# Designing a nanobody against a bacterial IS200-like transposase protein

The starting design is a nanobody that sits against the strands of a bacterial transposase IS200-like domain-containing protein. Its CDR3 pairs backbone to backbone with one strand, while CDR1, CDR2 and framework side chains rest on the adjoining surface. All structures and binding changes here are computed, not measured.

Target sequence: MSHTFSQLLYHLVFSTKDREALIHPGLRDDLYPYIAGIVRNERGTLLAIGGMPDHVHLLVRLKPVVCLSDLLRSVKANSSGWIP

Starting nanobody: QVQLVETGGGLVQAGGSLRLSCAASGRTISNYYLAWFRQAPGTEREFVALIEPSGFALYADSVKGRFVISRDNDKNMAYLQMNSLKSEDTAIYYCGAVLSTGRSVSPVFGSLAYWGQGTQVTVSS

Here is the predicted structure of the unmutated complex.
């Protein structure tokens, strides 16, 4: 029955520049929903998000046609304006 | 090769608690992502919780604050503590394990994972 679970799931980790502890609770409350929007725009599904002040973990489901490197680039590029 | 066996399912009243266990054999799971997924009749298997080799945990929004995933690498076990149970939590719960690559991008779960046979959780109102 393992063949009935065919979802493409990925665990992704994004670190802040130089591992600086920049993602405090206040910023996190705005940043995480923003990242969820980016994932949705790239036609993925965000199943979970969490992290520490210096990095973010995502669990995403992607359609087979989605280019993972494009998603990673989009999340990093669009979130960089939030973190000085 | 990893074999996974879930235990601890059963019938419970809404508001109650259950603790699921997942016993692994064949290999030490210390470098594996461990996860719980669940499936209700007529639905797709859905993510519940994941715990990394490091112990960092992620949760689906629907269970956050009520469920706690944990691991005991010495006993080769994963656990799911389920509190404040609701009728919507009724499902077959599956334990999964997939080897961590140690990279910032890891394909996880699905056809690449080892899965258990599942344990039924039924929450009556």
């Amino acid at each position: 029955m393992s063949h009935t679970f065919s979802q493409l799931l990925y665990h992704l980790v994004f670190s802040t520049k130089d591992r600086e502890a920049l993602i405090h609770p206040g910023l996190r409350d705005d940043l995480y929903p923003y990242i969820a929007g980016i994932v949705r725009n790239e036609r993925g599904t965000l199943l979970a998000i969490g992290g520490m002040p210096d990095h973010v973990h995502l669990l995403v489901r992607l359609k087979p046609v989605v280019c993972l490197s494009d998603l990673l680039r989009s999340v990093k590029a669009n979130s960089s304006g939030w973190i000085p | 090769q990893v074999q996974l066996v879930e235990t601890g399912g059963g019938l419970v009243q809404a508001g109650g608690s259950l603790r699921l266990s997942c016993a692994a054999s064949g290999r030490t799971i210390s470098n594996y992502y461990l996860a719980w997924f669940r499936q209700a009749p007529g639905t797709e298997r859905e993510f519940v919780a994941l715990i990394e080799p490091s112990g960092f945990a992620l949760y689906a929004d629907s269970v956050k604050g009520r469920f706690v995933i944990s691991r005991d690498n010495d006993k080769n076990m994963a656990y799911l503590q389920m509190n404040s149970l609701k009728s919507e939590d009724t499902a077959i719960y599956y334990c999964g394990a997939v080897l961590s690559t140690g990279r910032s991008v890891s394909p996880v779960f699905g056809s690449l994972a080892y899965w258990g046979q599942g344990t039924q959780v039924t929450v009556s109102s």

Numbering runs sequentially along each chain, without an antibody scheme. Each round applies swaps to the parent, the best nanobody so far.

## Round 1: V108→Y

V108 in CDR3 forms a backbone hydrogen bond with target L9 and touches L9, Y10 and H11. What does tyrosine do here?

The swap is predicted to diminish binding sharply, and no reliable pose emerges. The ring is probably too bulky for this spot.

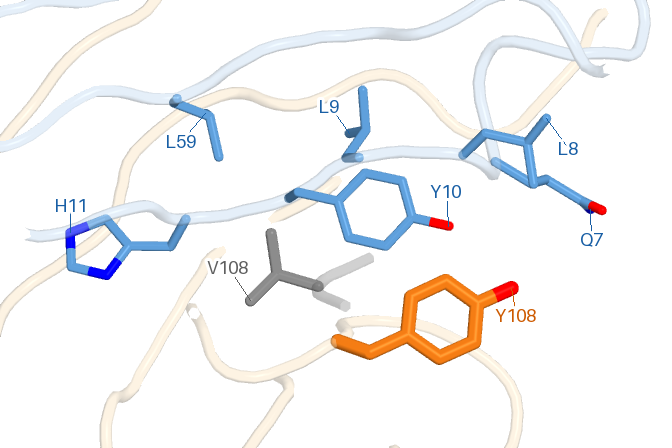
V108→Y near target L9, Y10 and H11, with the old side chain gray, the new one orange and target residues blue. Here and below, any dashes link polar atoms that lie close in one sampled model; the description keeps to bonds found in a majority of the models.

## Round 2: P107→E

P107 in CDR3 rests on target Y10. How does glutamate compare?

It is predicted to boost binding, and this design becomes the parent. E107 still rests on Y10, so the contacts alone do not explain the gain. A longer, flexible side chain may cover the ring better.

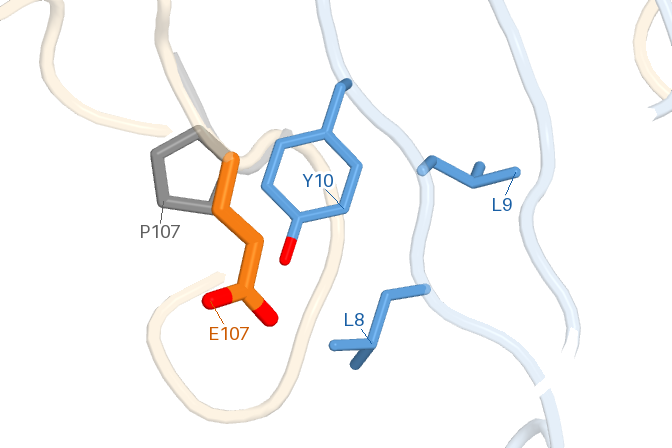
P107→E beside target L8, L9 and Y10.

## Round 3: S104→L/S106→I/F109→Y

In CDR3, S104 and S106 make backbone hydrogen bonds with target V13 and H11, while F109 grazes target F5 and L9. What follows from enlarging all three?

Together they are predicted to diminish binding greatly, leaving no dependable pose. Added bulk may disrupt the strand pairing, but no single swap can be blamed.

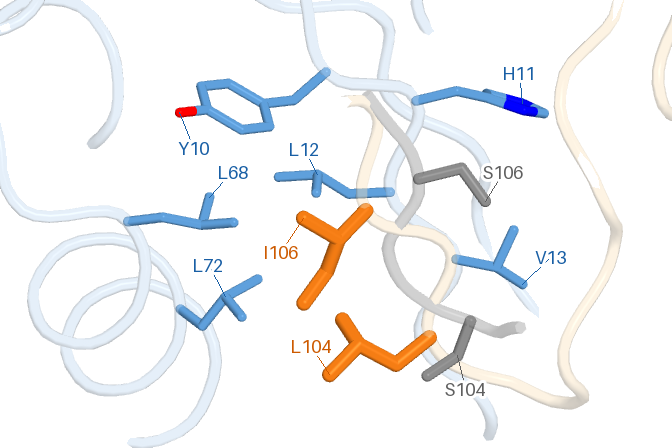
S104→L and S106→I near target H11, L12 and V13.

## Round 4: S111→P

S111 in CDR3 has no lasting contact with the target. Does proline make a difference?

Predicted binding is essentially unchanged, so the parent stays. P111 also stays clear of the target, and the loop seems to tolerate its rigidity.

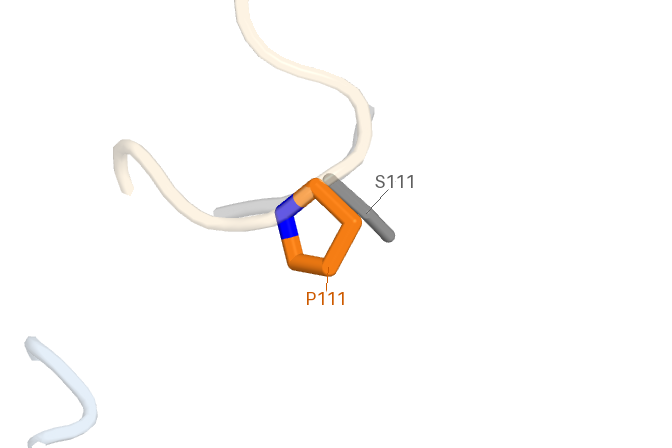
S111→P, with no target residue close enough to draw.

## Round 5: V105→L

V105 in CDR3 nestles among target L12 on the strand and L68 and L72 on a helix. How does leucine fare among these leucines?

It is predicted to diminish binding severely, and the complex has no convincing pose. The site is hydrophobic but apparently sized for valine, whose branching also favors strand geometry.

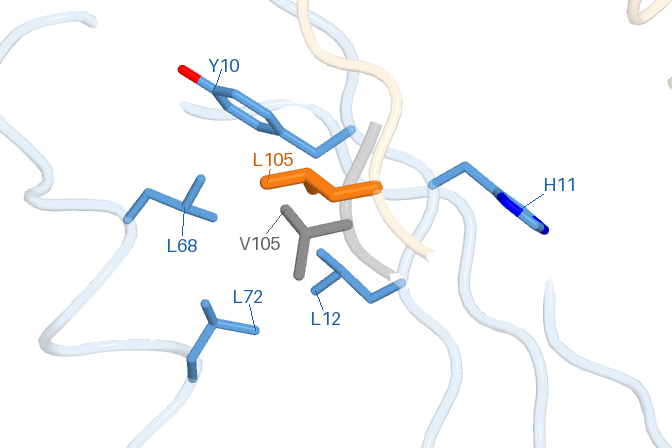
V105→L among target L12, L68 and L72.

## Round 6: F56→N

F56 in CDR2 lies over target G50, G51 and H57. What happens with asparagine?

This swap is predicted to diminish binding heavily, with no trustworthy pose. Glycines leave a flat stretch of backbone exposed, which a phenyl ring probably covers better than a small amide.

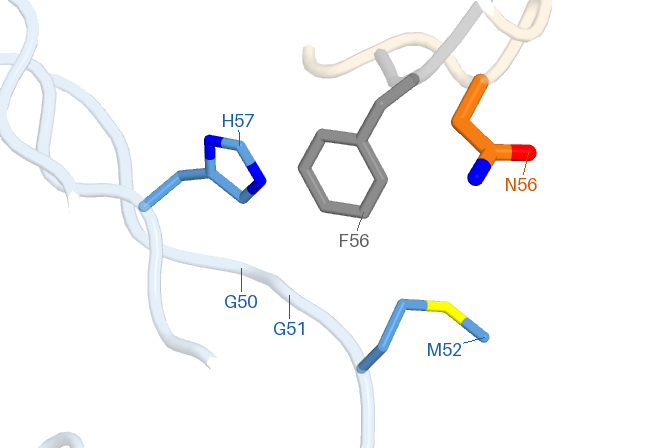
F56→N by target G50, G51 and H57.

## Round 7: Y59→S

Y59 in CDR2 only brushes target L47 and A48. What is the effect of serine?

The change is predicted to diminish binding and is set aside. S59 brushes the same residues, and nanobody L50 gains contact with target L59. These contacts do not account for the loss; tyrosine may help support CDR2.

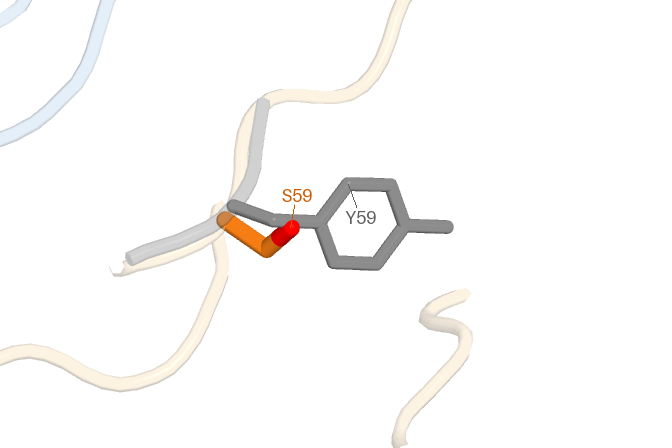
Y59→S, with no target residue near enough to show.

## Round 8: E52→L

E52 in CDR2 hydrogen-bonds to target H11 and H57 and presses against H11. What does leucine change?

Leucine is predicted to boost binding and is carried forward. L52 keeps the packing on H11 without either hydrogen bond, and nanobody V108 loses its contact with H11. Those bonds may not have repaid the cost of shielding a charge from water.

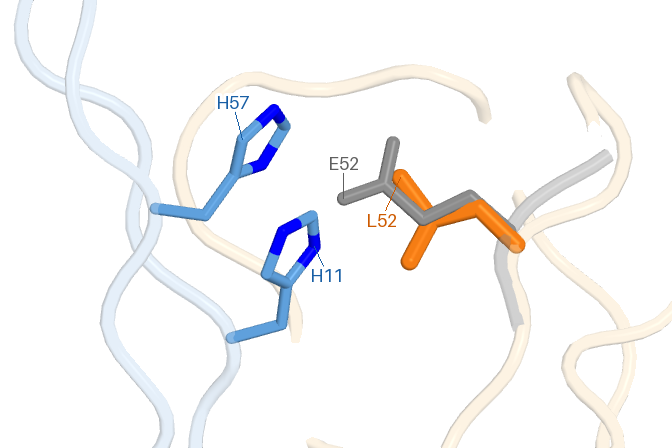
E52→L beside target H11 and H57.

## Round 9: S54→D/S104→E/S111→P

S54 in CDR2 and S111 in CDR3 make no consistent target contact, while S104 pairs with the backbone of target V13. What do two acids and a proline do?

Predicted binding holds about level, and the parent is retained. E104 keeps the backbone bond, D54 and P111 remain off the target, and nanobody V105 picks up contact with target L68. The new charges appear tolerated.

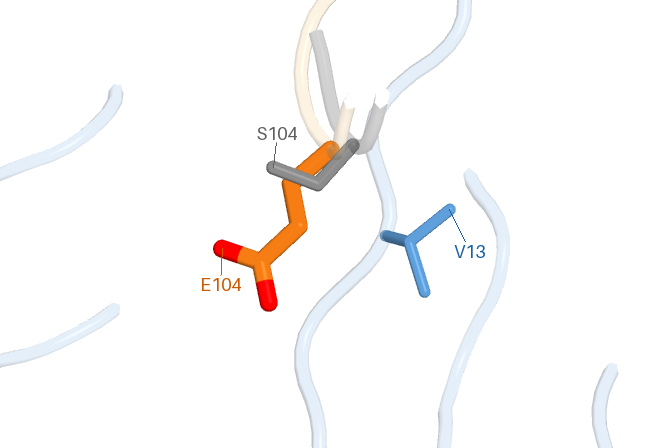
S104→E next to target V13.

## Round 10: F56→H

F56 covers target G50, G51 and H57. How does another ring, histidine, compare?

It is predicted to diminish binding markedly. H56 touches G51 and H57 and adds a hydrogen bond to H57, but loses G50, while nanobody L58 loses target I49. As with asparagine, polarity seems a poor substitute for broad nonpolar coverage.

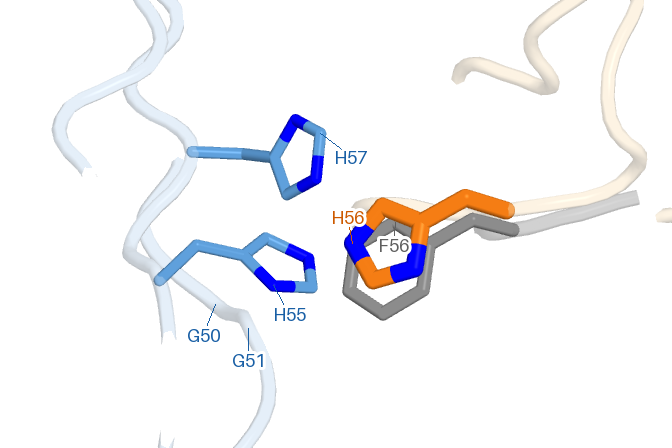
F56→H near target G50, G51 and H57.

## Round 11: Y33→F

Y33 in CDR1 both leans on target H11 and hydrogen-bonds to it. What happens without its hydroxyl?

Removing it is predicted to diminish binding steeply, and no reliable pose remains. Since the ring is preserved, the hydrogen bond is the likely missing piece.

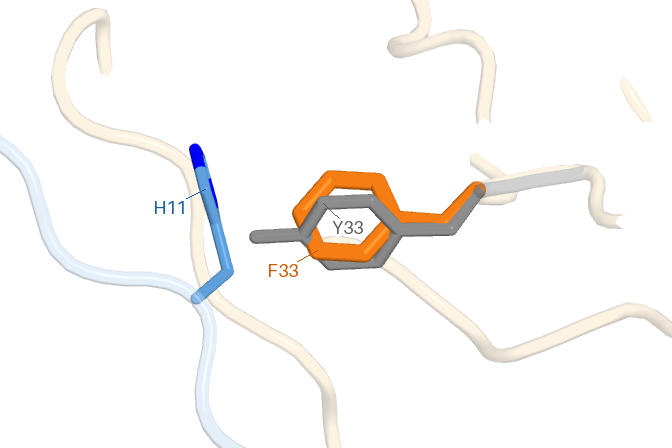
Y33→F by target H11, with the variant laid onto the parent's pose.

## Round 12: L58→T/Y59→M/S104→V

Nanobody L58 in CDR2 contacts target A48, I49, G50 and H57. Y59 skims target L47 and A48, and S104 pairs with target V13. How does this trio of swaps fare?

It is predicted to diminish binding drastically, and the pose becomes uncertain. Shorter, polar threonine may give up L58's packing, though the three effects cannot be separated.

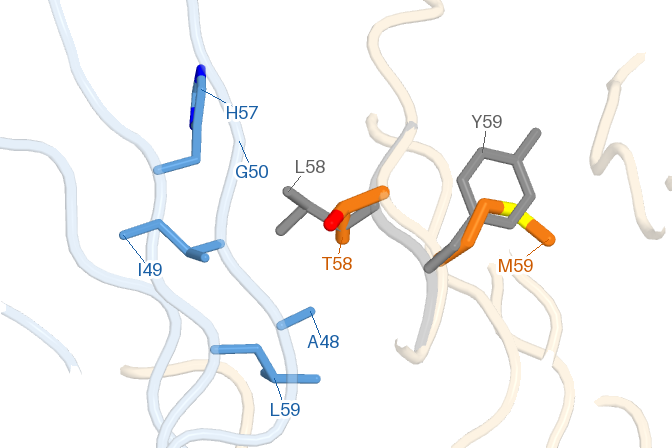
L58→T and Y59→M near target A48, I49, G50 and H57, laid onto the parent's pose.

## Round 13: S54→D/S104→E/S106→A

S54 sits off the target, while S104 and S106 bond to the backbone of target V13 and H11. What do the two acids do alongside alanine?

The combination is predicted to boost binding and becomes the parent. Both backbone bonds persist, E104 packs against V13, and nanobody V105 gains target L68, while D54 makes no lasting contact. Round 9 had the same acids without a gain, which suggests a role for small, nonpolar A106, but that swap is never tested alone.

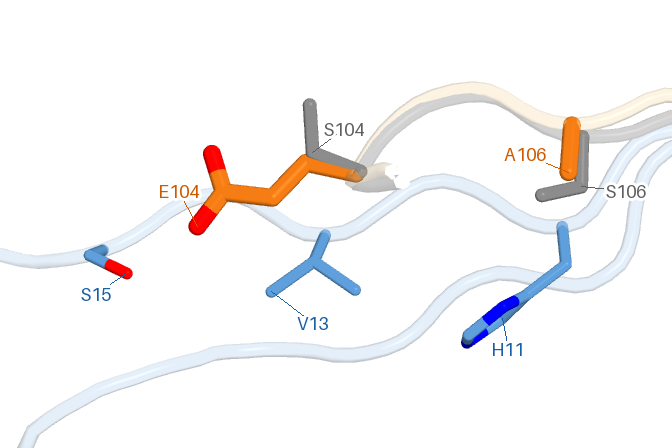
S104→E and S106→A along target H11, V13 and S15.

## Round 14: L52→R

L52 rests against target H11. How does arginine suit this position?

Arginine is predicted to diminish binding strongly, yielding no credible pose. Its length and charge probably fit poorly beside the target's histidines, consistent with leucine outperforming glutamate.

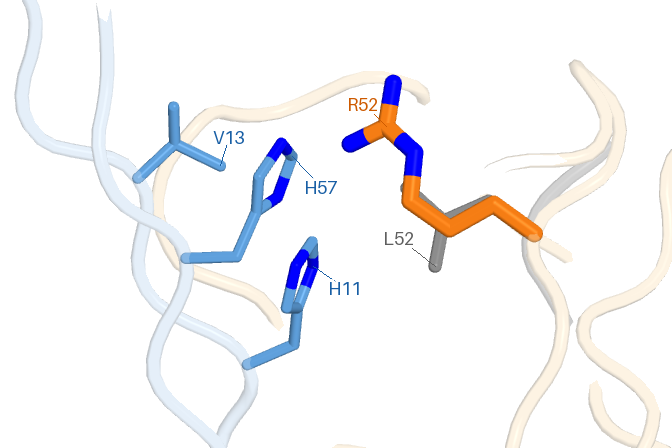
L52→R near target H11, V13 and H57.

## Round 15: L58→I

Nanobody L58 spans target A48, I49, G50 and H57. What does its isomer do?

Isoleucine is predicted to diminish binding substantially. Of those four contacts, only A48 survives. Framework R45 gains target H3 and F5, and nanobody W115 gains H3, without compensating. Branching nearer the backbone likely costs leucine's reach.

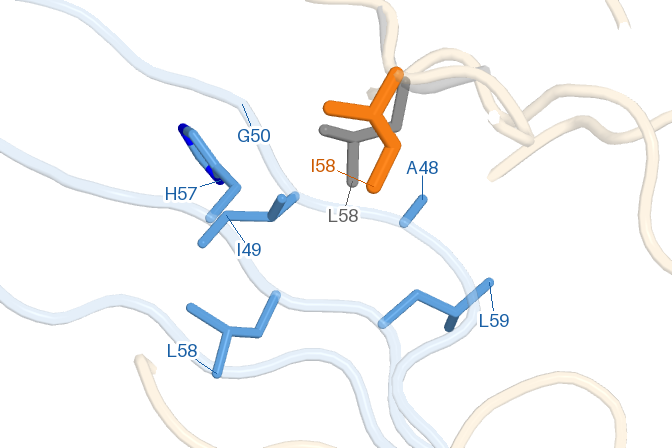
L58→I against target A48, I49, G50 and H57.

## Round 16: E107→A

E107 lies against target Y10. What comes of shortening it to alanine?

The swap is predicted to diminish binding by a wide margin. A107 hardly reaches target L9 and Y10, although nanobody R45 and W115 gain contact with target F5. A methyl group seems too short to cover Y10.

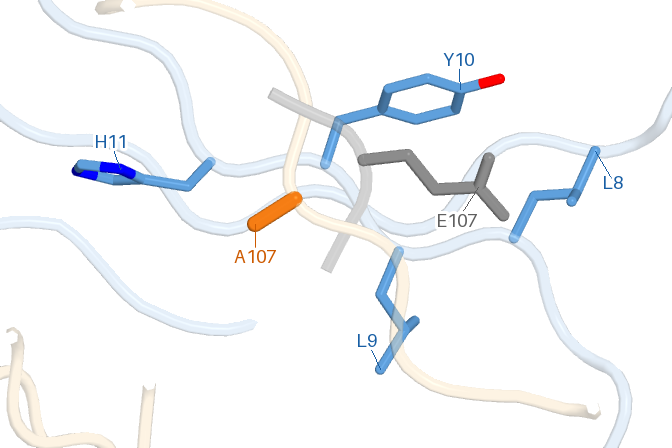
E107→A beside target L9, Y10 and H11.

## Round 17: E104→D

E104 packs on target V13 and bonds to its backbone. What does the shorter acid change?

Predicted binding stays about the same, so E104 is kept. D104 preserves both interactions, while nanobody R45 gains target F5 and V105 loses target L68. Exact length seems unimportant here.

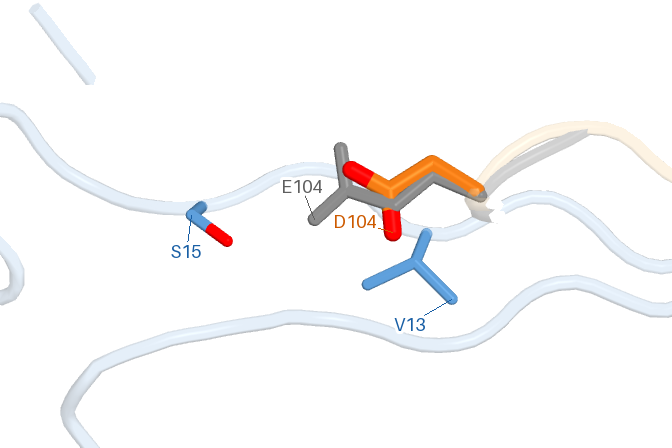
E104→D near target V13 and S15.

## The final design

The best design comes from round 13 and carries E52→L/S54→D/S104→E/S106→A/P107→E. It is predicted to bind far better than the start, with a confidently modelled interface.

Final nanobody: QVQLVETGGGLVQAGGSLRLSCAASGRTISNYYLAWFRQAPGTEREFVALILPDGFALYADSVKGRFVISRDNDKNMAYLQMNSLKSEDTAIYYCGAVLSTGREVAEVFGSLAYWGQGTQVTVSS

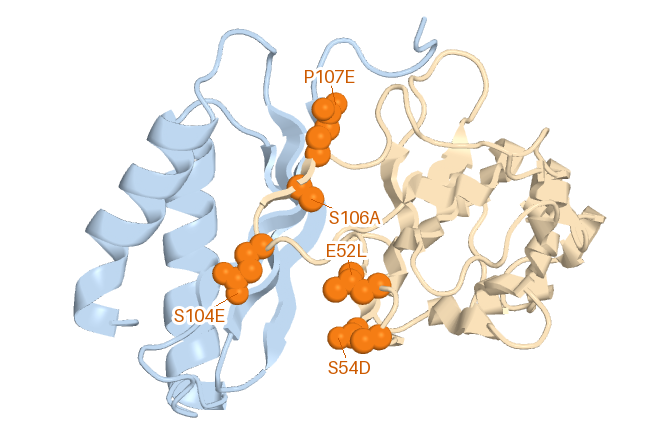
The final complex, with the target pale blue, the nanobody pale orange and side chains differing from the start as orange spheres.

## What this target wants from a binder

The predictions favor a CDR3 whose positions 104, 106 and 108 pair with the backbone of target V13, H11 and L9. They favor compact valines at 105 and 108, a side chain long enough to cover target Y10 at 107, and probably a small residue at 106. Either acid suits 104.

Around target H11, they favor nanobody Y33 with its hydroxyl and an uncharged leucine at 52. The target surface from A48 to G51, with H57, is best covered by nanobody F56 and L58, with Y59 retained. Framework F37 and F47 add packing but are untested.

The predictions argue against extra bulk at 105 or 108, charge at 52, polar replacements at 56 and trimming 107. Even conservative swaps need care where the fit is close.